# Shaping a nanobody against YwzG

The starting design is a 116-residue nanobody (VHH) modelled against YwzG, a putative DNA-binding protein from bacteria.

Target sequence: MSPQPTTDKNELDEQFDNLRLELRRGVVVLAVLSQMDTARYGYNLIQRLAERGLDVEEGTLYPLLRRLEKQGLLESEWEIGEARPRKYYRISPLGRKVLEALTAEWLHTIEVMHLILYGEKNV

Starting design: QLQLVESGGGLVQAGGSLRLSCTASGSFGAAGWFRQGPGKEREFVAVIPRDGGRTYYVDSVKGRFTISRDNAKNTLYLQMNSLKSEDTAVYYCAAYDEDSGSFQYWGKGTRVTVSS

Predicted starting complex, target first:
């Protein structure tokens, strides 16, 4: 007796969404640091990343910005002159060094994953 | 929820001084003072980071007002010197919420009246 198919589209979609989040978790730090060569508000960063195809929720982004600042990879300042102050972030000198290293590691990872996924075939 | 209570407002002569206090129900991050004058919108006055580092002020109060904090007492201060009639306002204490990127916690305010 052959088993019935146990996977349907809804179950696949839910499993894929969870795994997609896991896959993307590692790149958000690189993406954030890469956009901070100019001082930016957090909300501007969300919009800028979304325009490039990376959606990051406020509930994820702001705690990350705080952690990166605590680690010394980002610096922040307050902009004064409107009805309320706004907090900007920019990459620190240490953060720039880390960004360079993470970018190289990412490019290496692309090469490694290409080999793993597609391999060189022997004839 | 973080609660903030301002105190120290009152009536003062132009040229005089007042010190405002804001006591929090727990520890807080960056915080500041805002004010709303008669018929005006609420405006920024001063902000201080959690560690008490670089402070920032609206231009109209620079050199006259000093923001400070005592983290052991969960308290924020605003020393106001050389007061002018245009400083008359309700003064609000506010705390910045790093997780939302905005000032989310507000006191009810304390009234400062500067008479000529």
């Amino acid at each position: 007796m052959s088993p019935q198919p146990t996977t349907d589209k809804n179950e696949l979609d839910e499993q894929f969404d969870n795994l997609r989040l896991e896959l993307r978790r590692g790149v958000v730090v690189l993406a954030v640091l890469s956009q901070m060569d100019t001082a930016r508000y957090g909300y501007n960063l969300i919009q800028r990343l979304a325009e490039r195809g990376l959606d990051v929720e406020e509930g994820t982004l702001y705690p990350l910005l705080r952690r990166l600042e605590k680690q010394g990879l980002l610096e922040s300042e307050w902009e004064i002159g409107e009805a309320r102050p706004r907090k900007y972030y920019r990459i620190s000198p240490l953060g720039r060094k880390v960004l360079e290293a993470l970018t190289a590691e990412w490019l290496h990872t692309i090469e490694v994953m290409h080999l793993i996924l597609y391999g060189e075939k022997n004839v | 929820q973080l609660q903030l209570v301002e105190s120290g407002g009152g009536l003062v002569q132009a040229g005089g001084s007042l010190r405002l206090s804001c006591t929090a129900s727990g520890s807080f991050g960056a915080a500041g003072w805002f004010r709303q004058g008669p018929g005006k919108e609420r405006e920024f006055v001063a902000v201080i980071p959690r560690d008490g580092g670089r402070t920032y002020y609206v231009d109209s109060v620079k050199g006259r007002f000093t923001i400070s904090r005592d983290n052991a007492k969960n308290t924020l201060y605003l020393q106001m010197n050389s007061l002018k009639s245009e400083d008359t306002a309700v003064y609000y204490c506010a705390a910045y919420d790093e997780d939302s990127g905005s000032f989310q916690y507000w006191g009810k305010g304390t009234r400062v009246t500067v008479s000529s």

The binder's Val47, Tyr56, Tyr96 and Phe103 gather around target Trp78. Binder Phe34, Phe44 and Phe103 rest against target Pro85, while binder Phe44 and Tyr56 meet target Ile80. On the polar side of the site, binder Glu98 lies against target Arg66 and forms a salt bridge with target Lys87, which binder Tyr96 also touches. Binder Asp99 sits against target Pro63.

Every structure and binding outcome here comes from prediction, and nothing has been measured. Residues are numbered sequentially along each chain, not by an antibody scheme. Each variant is made from the baseline, the best design so far, and compared with it.

## 1. V47E

After V47E, how well does this nanobody bind?

Result: Probably far less well than before.

Binder Val47 rests against target Trp78, and with glutamate there the nanobody has no reliably modelled position on the target. A likely reason is the cost of taking a charged group out of water to place it against an aromatic ring. Val47 stays.

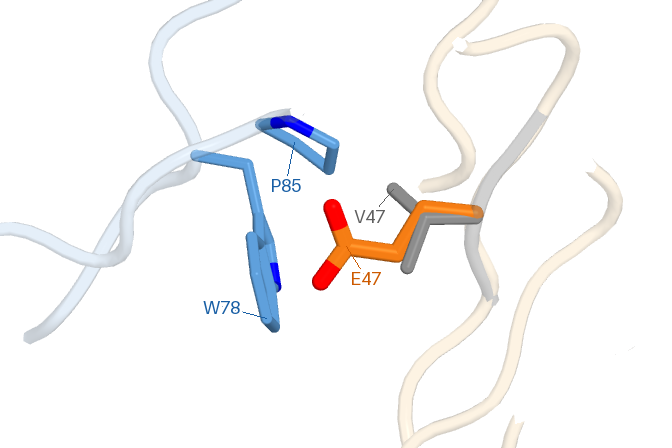
V47E laid onto the earlier design's pose, with the old side chain in gray, the new one in orange, and target Trp78 and Pro85 in blue. These views use one predicted model apiece and draw its polar contacts as dashes; the text goes by what most predictions agree on, which may be fewer bonds.

## 2. G101W

Is binding to the target diminished in the G101W variant?

Result: Yes, predicted binding is greatly diminished.

Binder Gly101 only grazes target Tyr62, and the tryptophan variant finds no convincing placement. There may be no room for a large side chain, or the loop may need a backbone shape that glycine adopts most easily. Gly101 is retained.

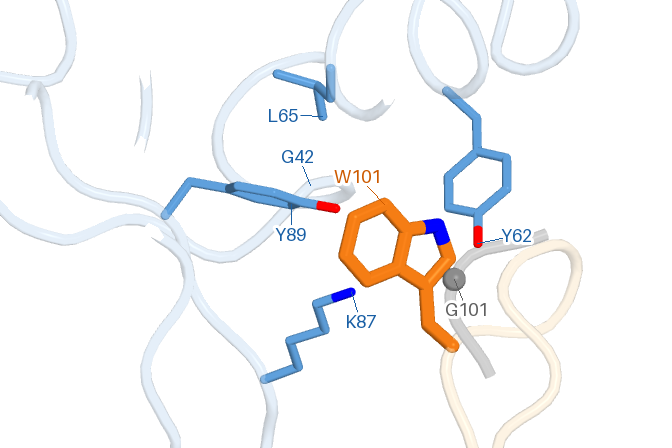
G101W with target Gly42, Tyr62, Leu65, Lys87 and Tyr89.

## 3. E98D

Does E98D make the binder stick better to the target?

Result: Yes, it improves predicted binding.

Like the glutamate before it, binder Asp98 lies against target Arg66 and forms a salt bridge with target Lys87, so the contacts alone do not explain the gain. Aspartate is one methylene shorter and may give up less freedom in making the same pairing. E98D enters the baseline.

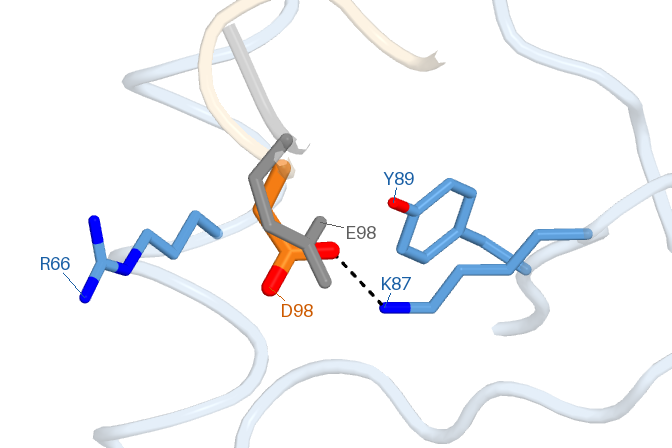
E98D with target Arg66, Lys87 and Tyr89.

## 4. Y56A

What would you expect if Y56A were applied to the binder?

Result: Expect stronger binding, probably.

Binder Tyr56 touches target Trp78 and Ile80, whereas alanine keeps only the Ile80 contact. Since the design improves while losing a contact, the tyrosine ring may be crowding this patch, and a methyl group may let the surfaces settle together. Y56A is carried forward with E98D.

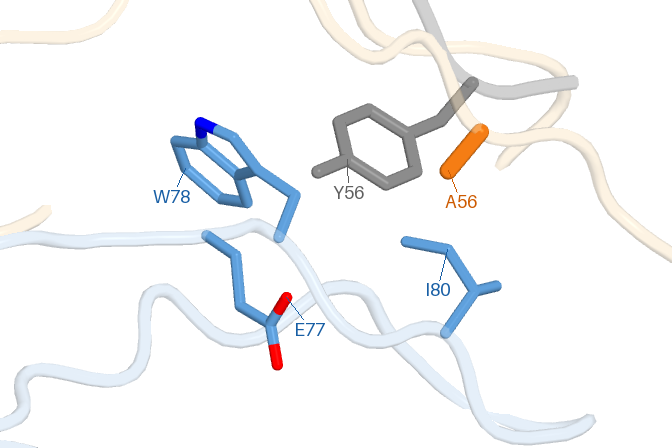
Y56A with target Glu77, Trp78 and Ile80.

## 5. D99R

Claim: the D99R variant is a better binder than the baseline. Agree or disagree?

Result: Disagree; it is predicted to bind far worse.

In the current baseline, binder Asp99 forms a salt bridge with target Arg66. Arginine removes that attraction and puts a positive charge close to the same residue, so repulsion probably adds to the loss. Asp99 stays.

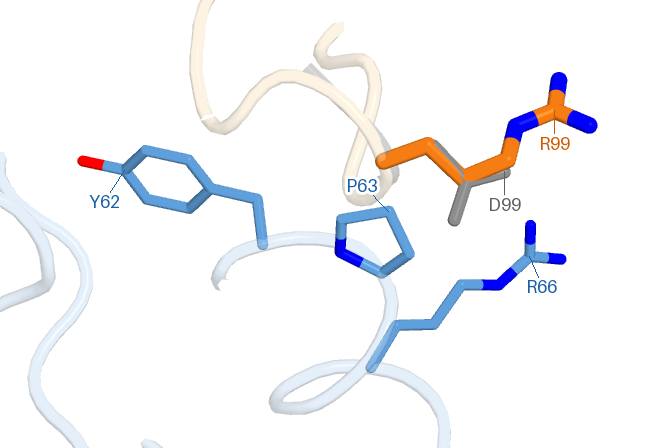
D99R with target Tyr62, Pro63 and Arg66.

## 6. D99S

After D99S, how well does the nanobody bind?

Result: Probably less well than before.

The salt bridge from binder Asp99 to target Arg66 disappears, and serine only brushes target Glu58, Tyr62, Pro63 and Arg66. Removing the charge costs less than reversing it, which fits an electrostatic role for this position. The baseline keeps its aspartate.

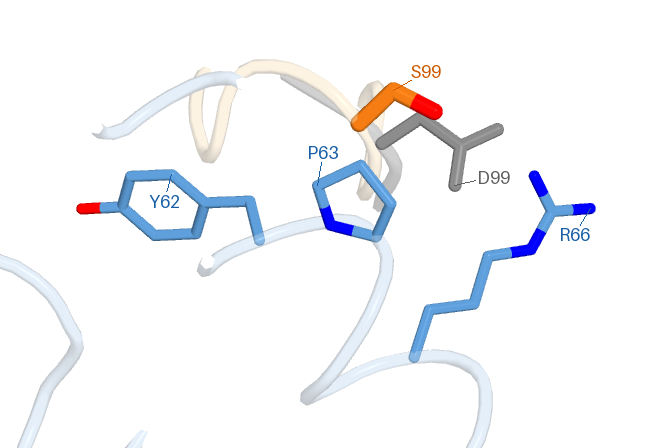
D99S with target Tyr62, Pro63 and Arg66.

## 7. Y96M

Is binding diminished in the Y96M variant?

Result: Yes, it is predicted to fall sharply.

Binder Tyr96 lies against target Trp78 and Lys87. With methionine, no dependable bound arrangement emerges. Methionine is hydrophobic but flexible, and probably cannot replace a flat ring as a surface for the tryptophan and the lysine's carbon chain. Tyr96 stays.

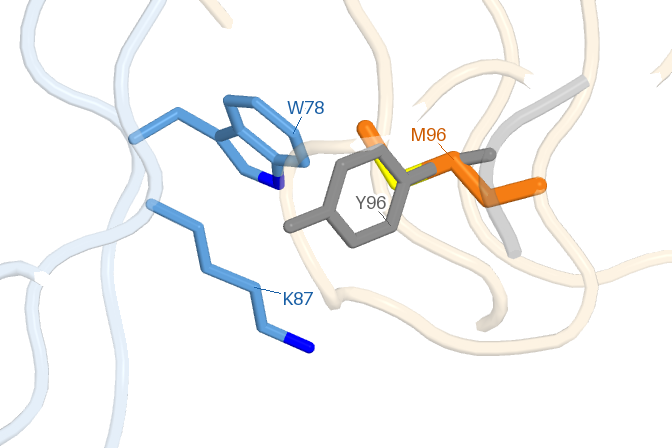
Y96M laid onto the earlier design's pose, with target Trp78 and Lys87.

## 8. S100R

Does S100R help the binder hold on to the target?

Result: Yes, modelled binding improves.

Binder residue 100 makes only glancing contact with target Tyr62, whether it is serine or arginine. No new salt bridge appears there, and the contacts leave the gain unexplained. S100R joins E98D and Y56A in the baseline.

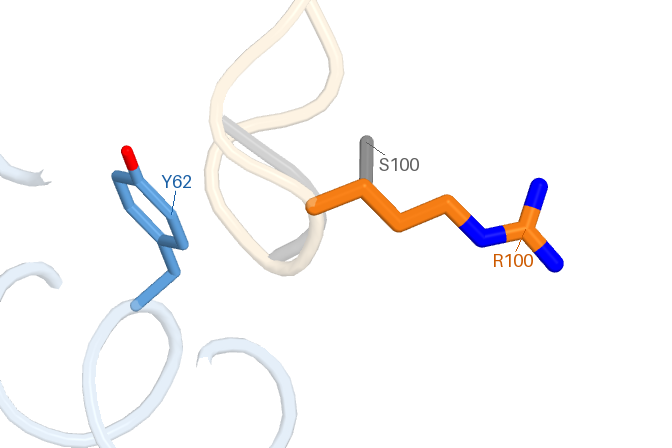
S100R with target Tyr62.

## 9. A30I

What would you expect from the A30I mutation?

Result: Expect much weaker binding, most likely.

The methyl group of binder Ala30 sits against target Trp78, and the isoleucine variant cannot be placed on the target with confidence. Alanine may already fill the available space, so that a larger, branched side chain pushes the surfaces apart. Ala30 is retained.

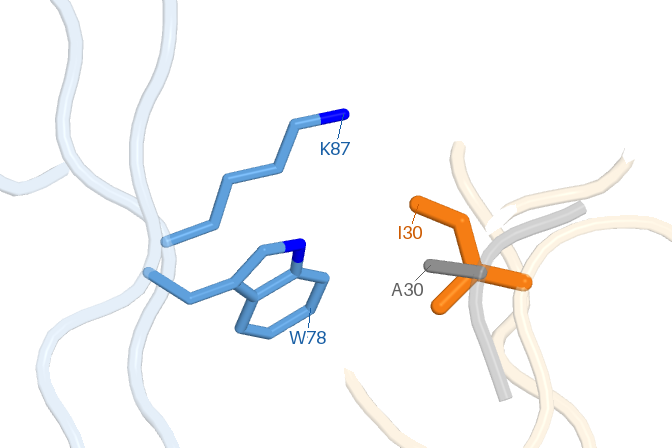
A30I with target Trp78 and Lys87.

## 10. Y96F

Claim: the Y96F variant binds better than the baseline. Agree or disagree?

Result: Disagree; its predicted binding is worse.

Phenylalanine at binder position 96 keeps tyrosine's contacts with target Trp78 and Lys87, and the setback is smaller than with methionine. This suggests that the ring does much of the work. The hydroxyl seems to help too, though the contacts do not show how. Tyr96 stays.

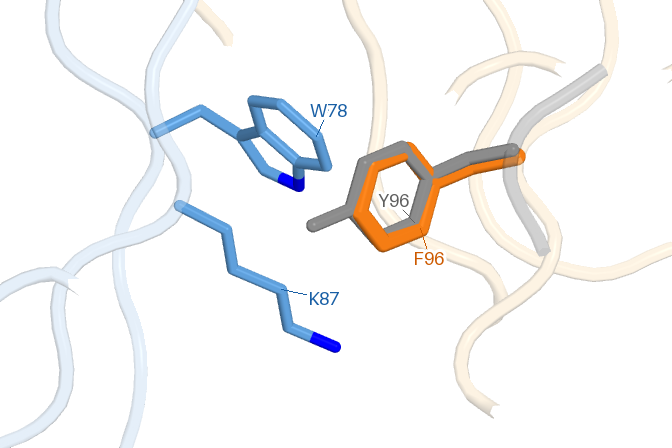
Y96F with target Trp78 and Lys87.

## 11. Y96V

How well does the nanobody bind after Y96V?

Result: Probably much less well than the baseline.

Replacing binder Tyr96 with valine leaves the complex without a trustworthy arrangement. Valine is short and branches close to the backbone, so it probably cannot span target Trp78 and Lys87 as the ring does. The baseline is unchanged.

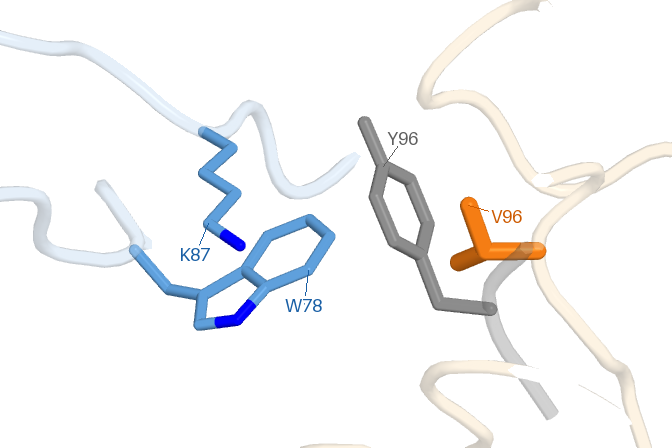
Y96V with target Trp78 and Lys87.

## 12. Y96L

Does Y96L diminish binding to the target?

Result: Yes, computed binding is greatly diminished.

Leucine reaches farther than valine, yet it too leaves the binder's placement uncertain. With methionine, valine and leucine all faring badly, hydrophobicity alone appears insufficient between target Trp78 and Lys87, and aromatic shape seems to matter. Binder Tyr96 is kept.

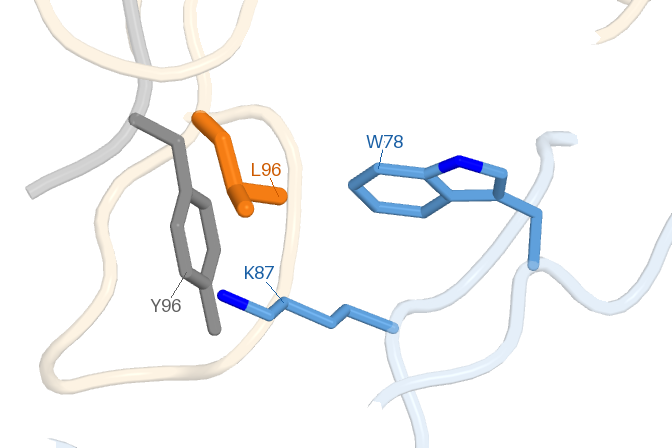
Y96L with target Trp78 and Lys87.

## 13. R54Y

Does R54Y make the binder stick better?

Result: No, it makes predicted binding far worse.

In the baseline, binder Arg54 lies along target Glu77 and forms a salt bridge with it. Tyrosine makes no consistent contact with the target. The acidic side chain probably favors arginine's positive charge and flexible reach, and tyrosine offers neither. Arg54 stays.

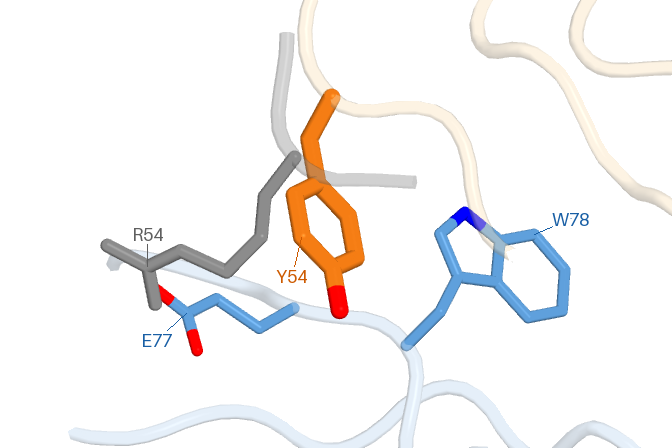
R54Y with target Glu77 and Trp78.

## 14. R100Y

What would you expect if the binder carried R100Y?

Result: Expect weaker binding, probably.

Tyrosine at binder position 100 skims target Tyr62 just as arginine does, and the rings develop no substantial contact. Arginine's charge or its comfort in water may matter, but the contacts offer no explanation. Arg100 remains in the baseline.

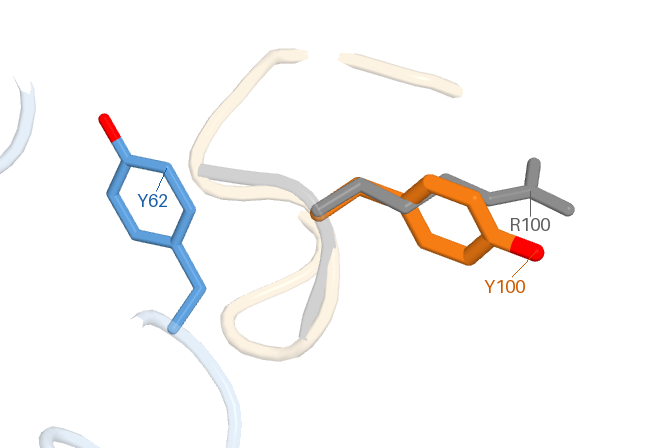
R100Y with target Tyr62.

## 15. F103W

Claim: F103W gives a better binder than the baseline. Agree or disagree?

Result: Disagree; modelled binding is far worse.

Binder Phe103 rests against target Trp78 and Pro85. Tryptophan keeps both, adds contact with target Arg84 and forms a hydrogen bond to the backbone of target Pro85. These gains do not account for the outcome; perhaps the larger ring disturbs the fit of its neighbours. Phe103 stays.

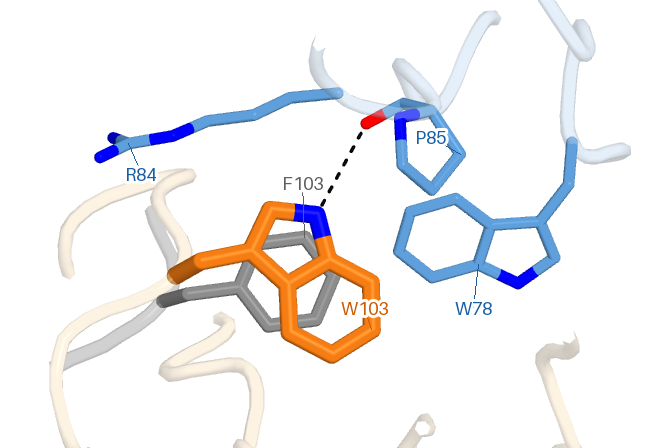
F103W with target Trp78, Arg84 and Pro85.

## 16. A30M

After A30M, how well does this design bind?

Result: Probably far less well than before.

Methionine at binder position 30 still touches target Trp78, as alanine does. Elsewhere, however, binder Val47 loses its contact with target Trp78, and binder Arg54 no longer lies against target Glu77. Together with A30I, this suggests that extra bulk here pries other parts of the interface apart. Ala30 is kept.

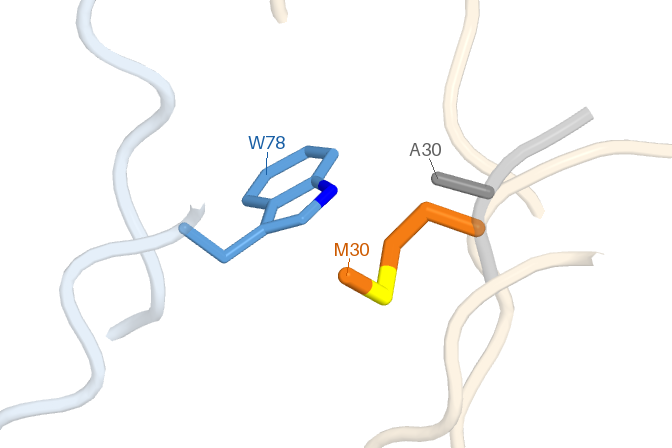
A30M with target Trp78.

## 17. R100F

Is binding diminished in the R100F variant?

Result: Yes, the predicted loss is large.

Phenylalanine, like binder Arg100, makes only faint contact with target Tyr62, so the contacts again give no reason. Tyrosine's milder loss hints that this position prefers some polarity, although arginine's advantage over serine suggests that charge or length also counts. Arg100 stays.

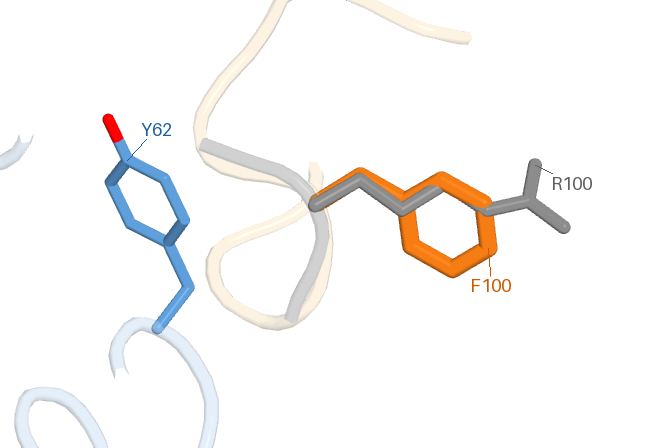
R100F with target Tyr62.

## 18. P49F

Does P49F improve the binder's grip on the target?

Result: No, binding is predicted to be much worse.

Binder Pro49 only just reaches target Trp78, while phenylalanine makes fuller contact with it. That added contact does not explain the decline. Proline may hold the local backbone in a useful shape, or the new ring may crowd the site. Pro49 is retained.

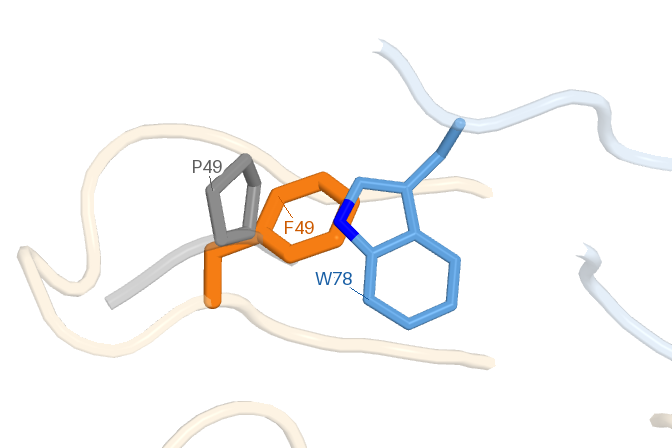
P49F with target Trp78.

## 19. G101L

What would you expect if G101L were applied to the binder?

Result: Expect much weaker binding, most likely.

Binder Gly101 lightly brushes target Tyr62, and with leucine no convincing bound position is found. Aliphatic and aromatic replacements thus fare alike, pointing to limited room or a need for glycine's backbone freedom. Gly101 stays.

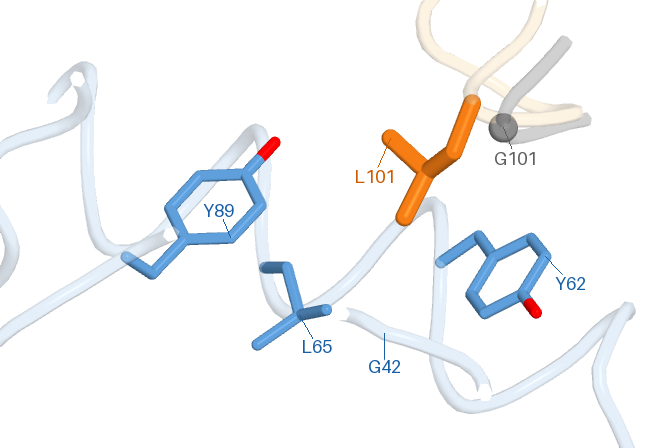
G101L with target Gly42, Tyr62, Leu65 and Tyr89.

## The best design

The best design carries Y56A+E98D+S100R. It is predicted to bind far better than the starting design, with moderate confidence in the modelled interface.

Final sequence: QLQLVESGGGLVQAGGSLRLSCTASGSFGAAGWFRQGPGKEREFVAVIPRDGGRTAYVDSVKGRFTISRDNAKNTLYLQMNSLKSEDTAVYYCAAYDDDRGSFQYWGKGTRVTVSS

Its site on the target spans Tyr62, Pro63 and Arg66 in helical structure, Glu77, Trp78, Ile80, Pro85, Lys87 and Tyr89 in strands, and Ala83 in a loop.

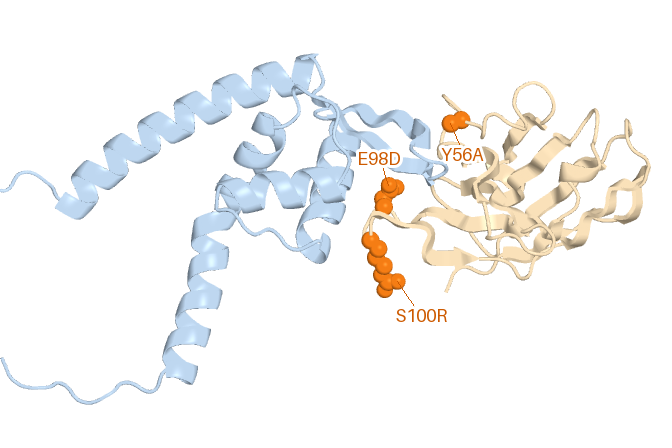
The whole final complex, with the target in pale blue, the binder in pale orange, and the side chains changed by Y56A+E98D+S100R as orange spheres.

## What this target wants from a binder

The predictions favor a closely fitted nonpolar surface around target Trp78, supplied by binder Ala30, Val47, Tyr96 and Phe103. Among the side chains tried, binder position 96 does best with an aromatic ring, preferably tyrosine, position 103 with phenylalanine, and position 30 with alanine. Nearby, binder Phe34 and Phe44 cover target Pro85, although no variant tests them, and binder position 56 fares better against target Ile80 as alanine than as tyrosine.

Around this core, the predictions favor complementary charges: binder Arg54 opposite target Glu77, and the short acid of binder Asp98 beside target Lys87 and Arg66. Binder Asp99 is preferred to serine or arginine, though its salt bridge with target Arg66 is not among the final model's main contacts. Arginine is the best residue tried at binder position 100, for reasons the contacts do not reveal.

In the binder, the predictions argue against an acid at position 47, a positive charge at 99, aliphatic replacements at 96, aromatic rings at 54 or 100, and added bulk at 30, 49, 101 or 103. Fit appears to matter more than the amount of contact: F103W and P49F touch more of the target and are predicted to bind far worse, while Y56A touches less and is predicted to bind better.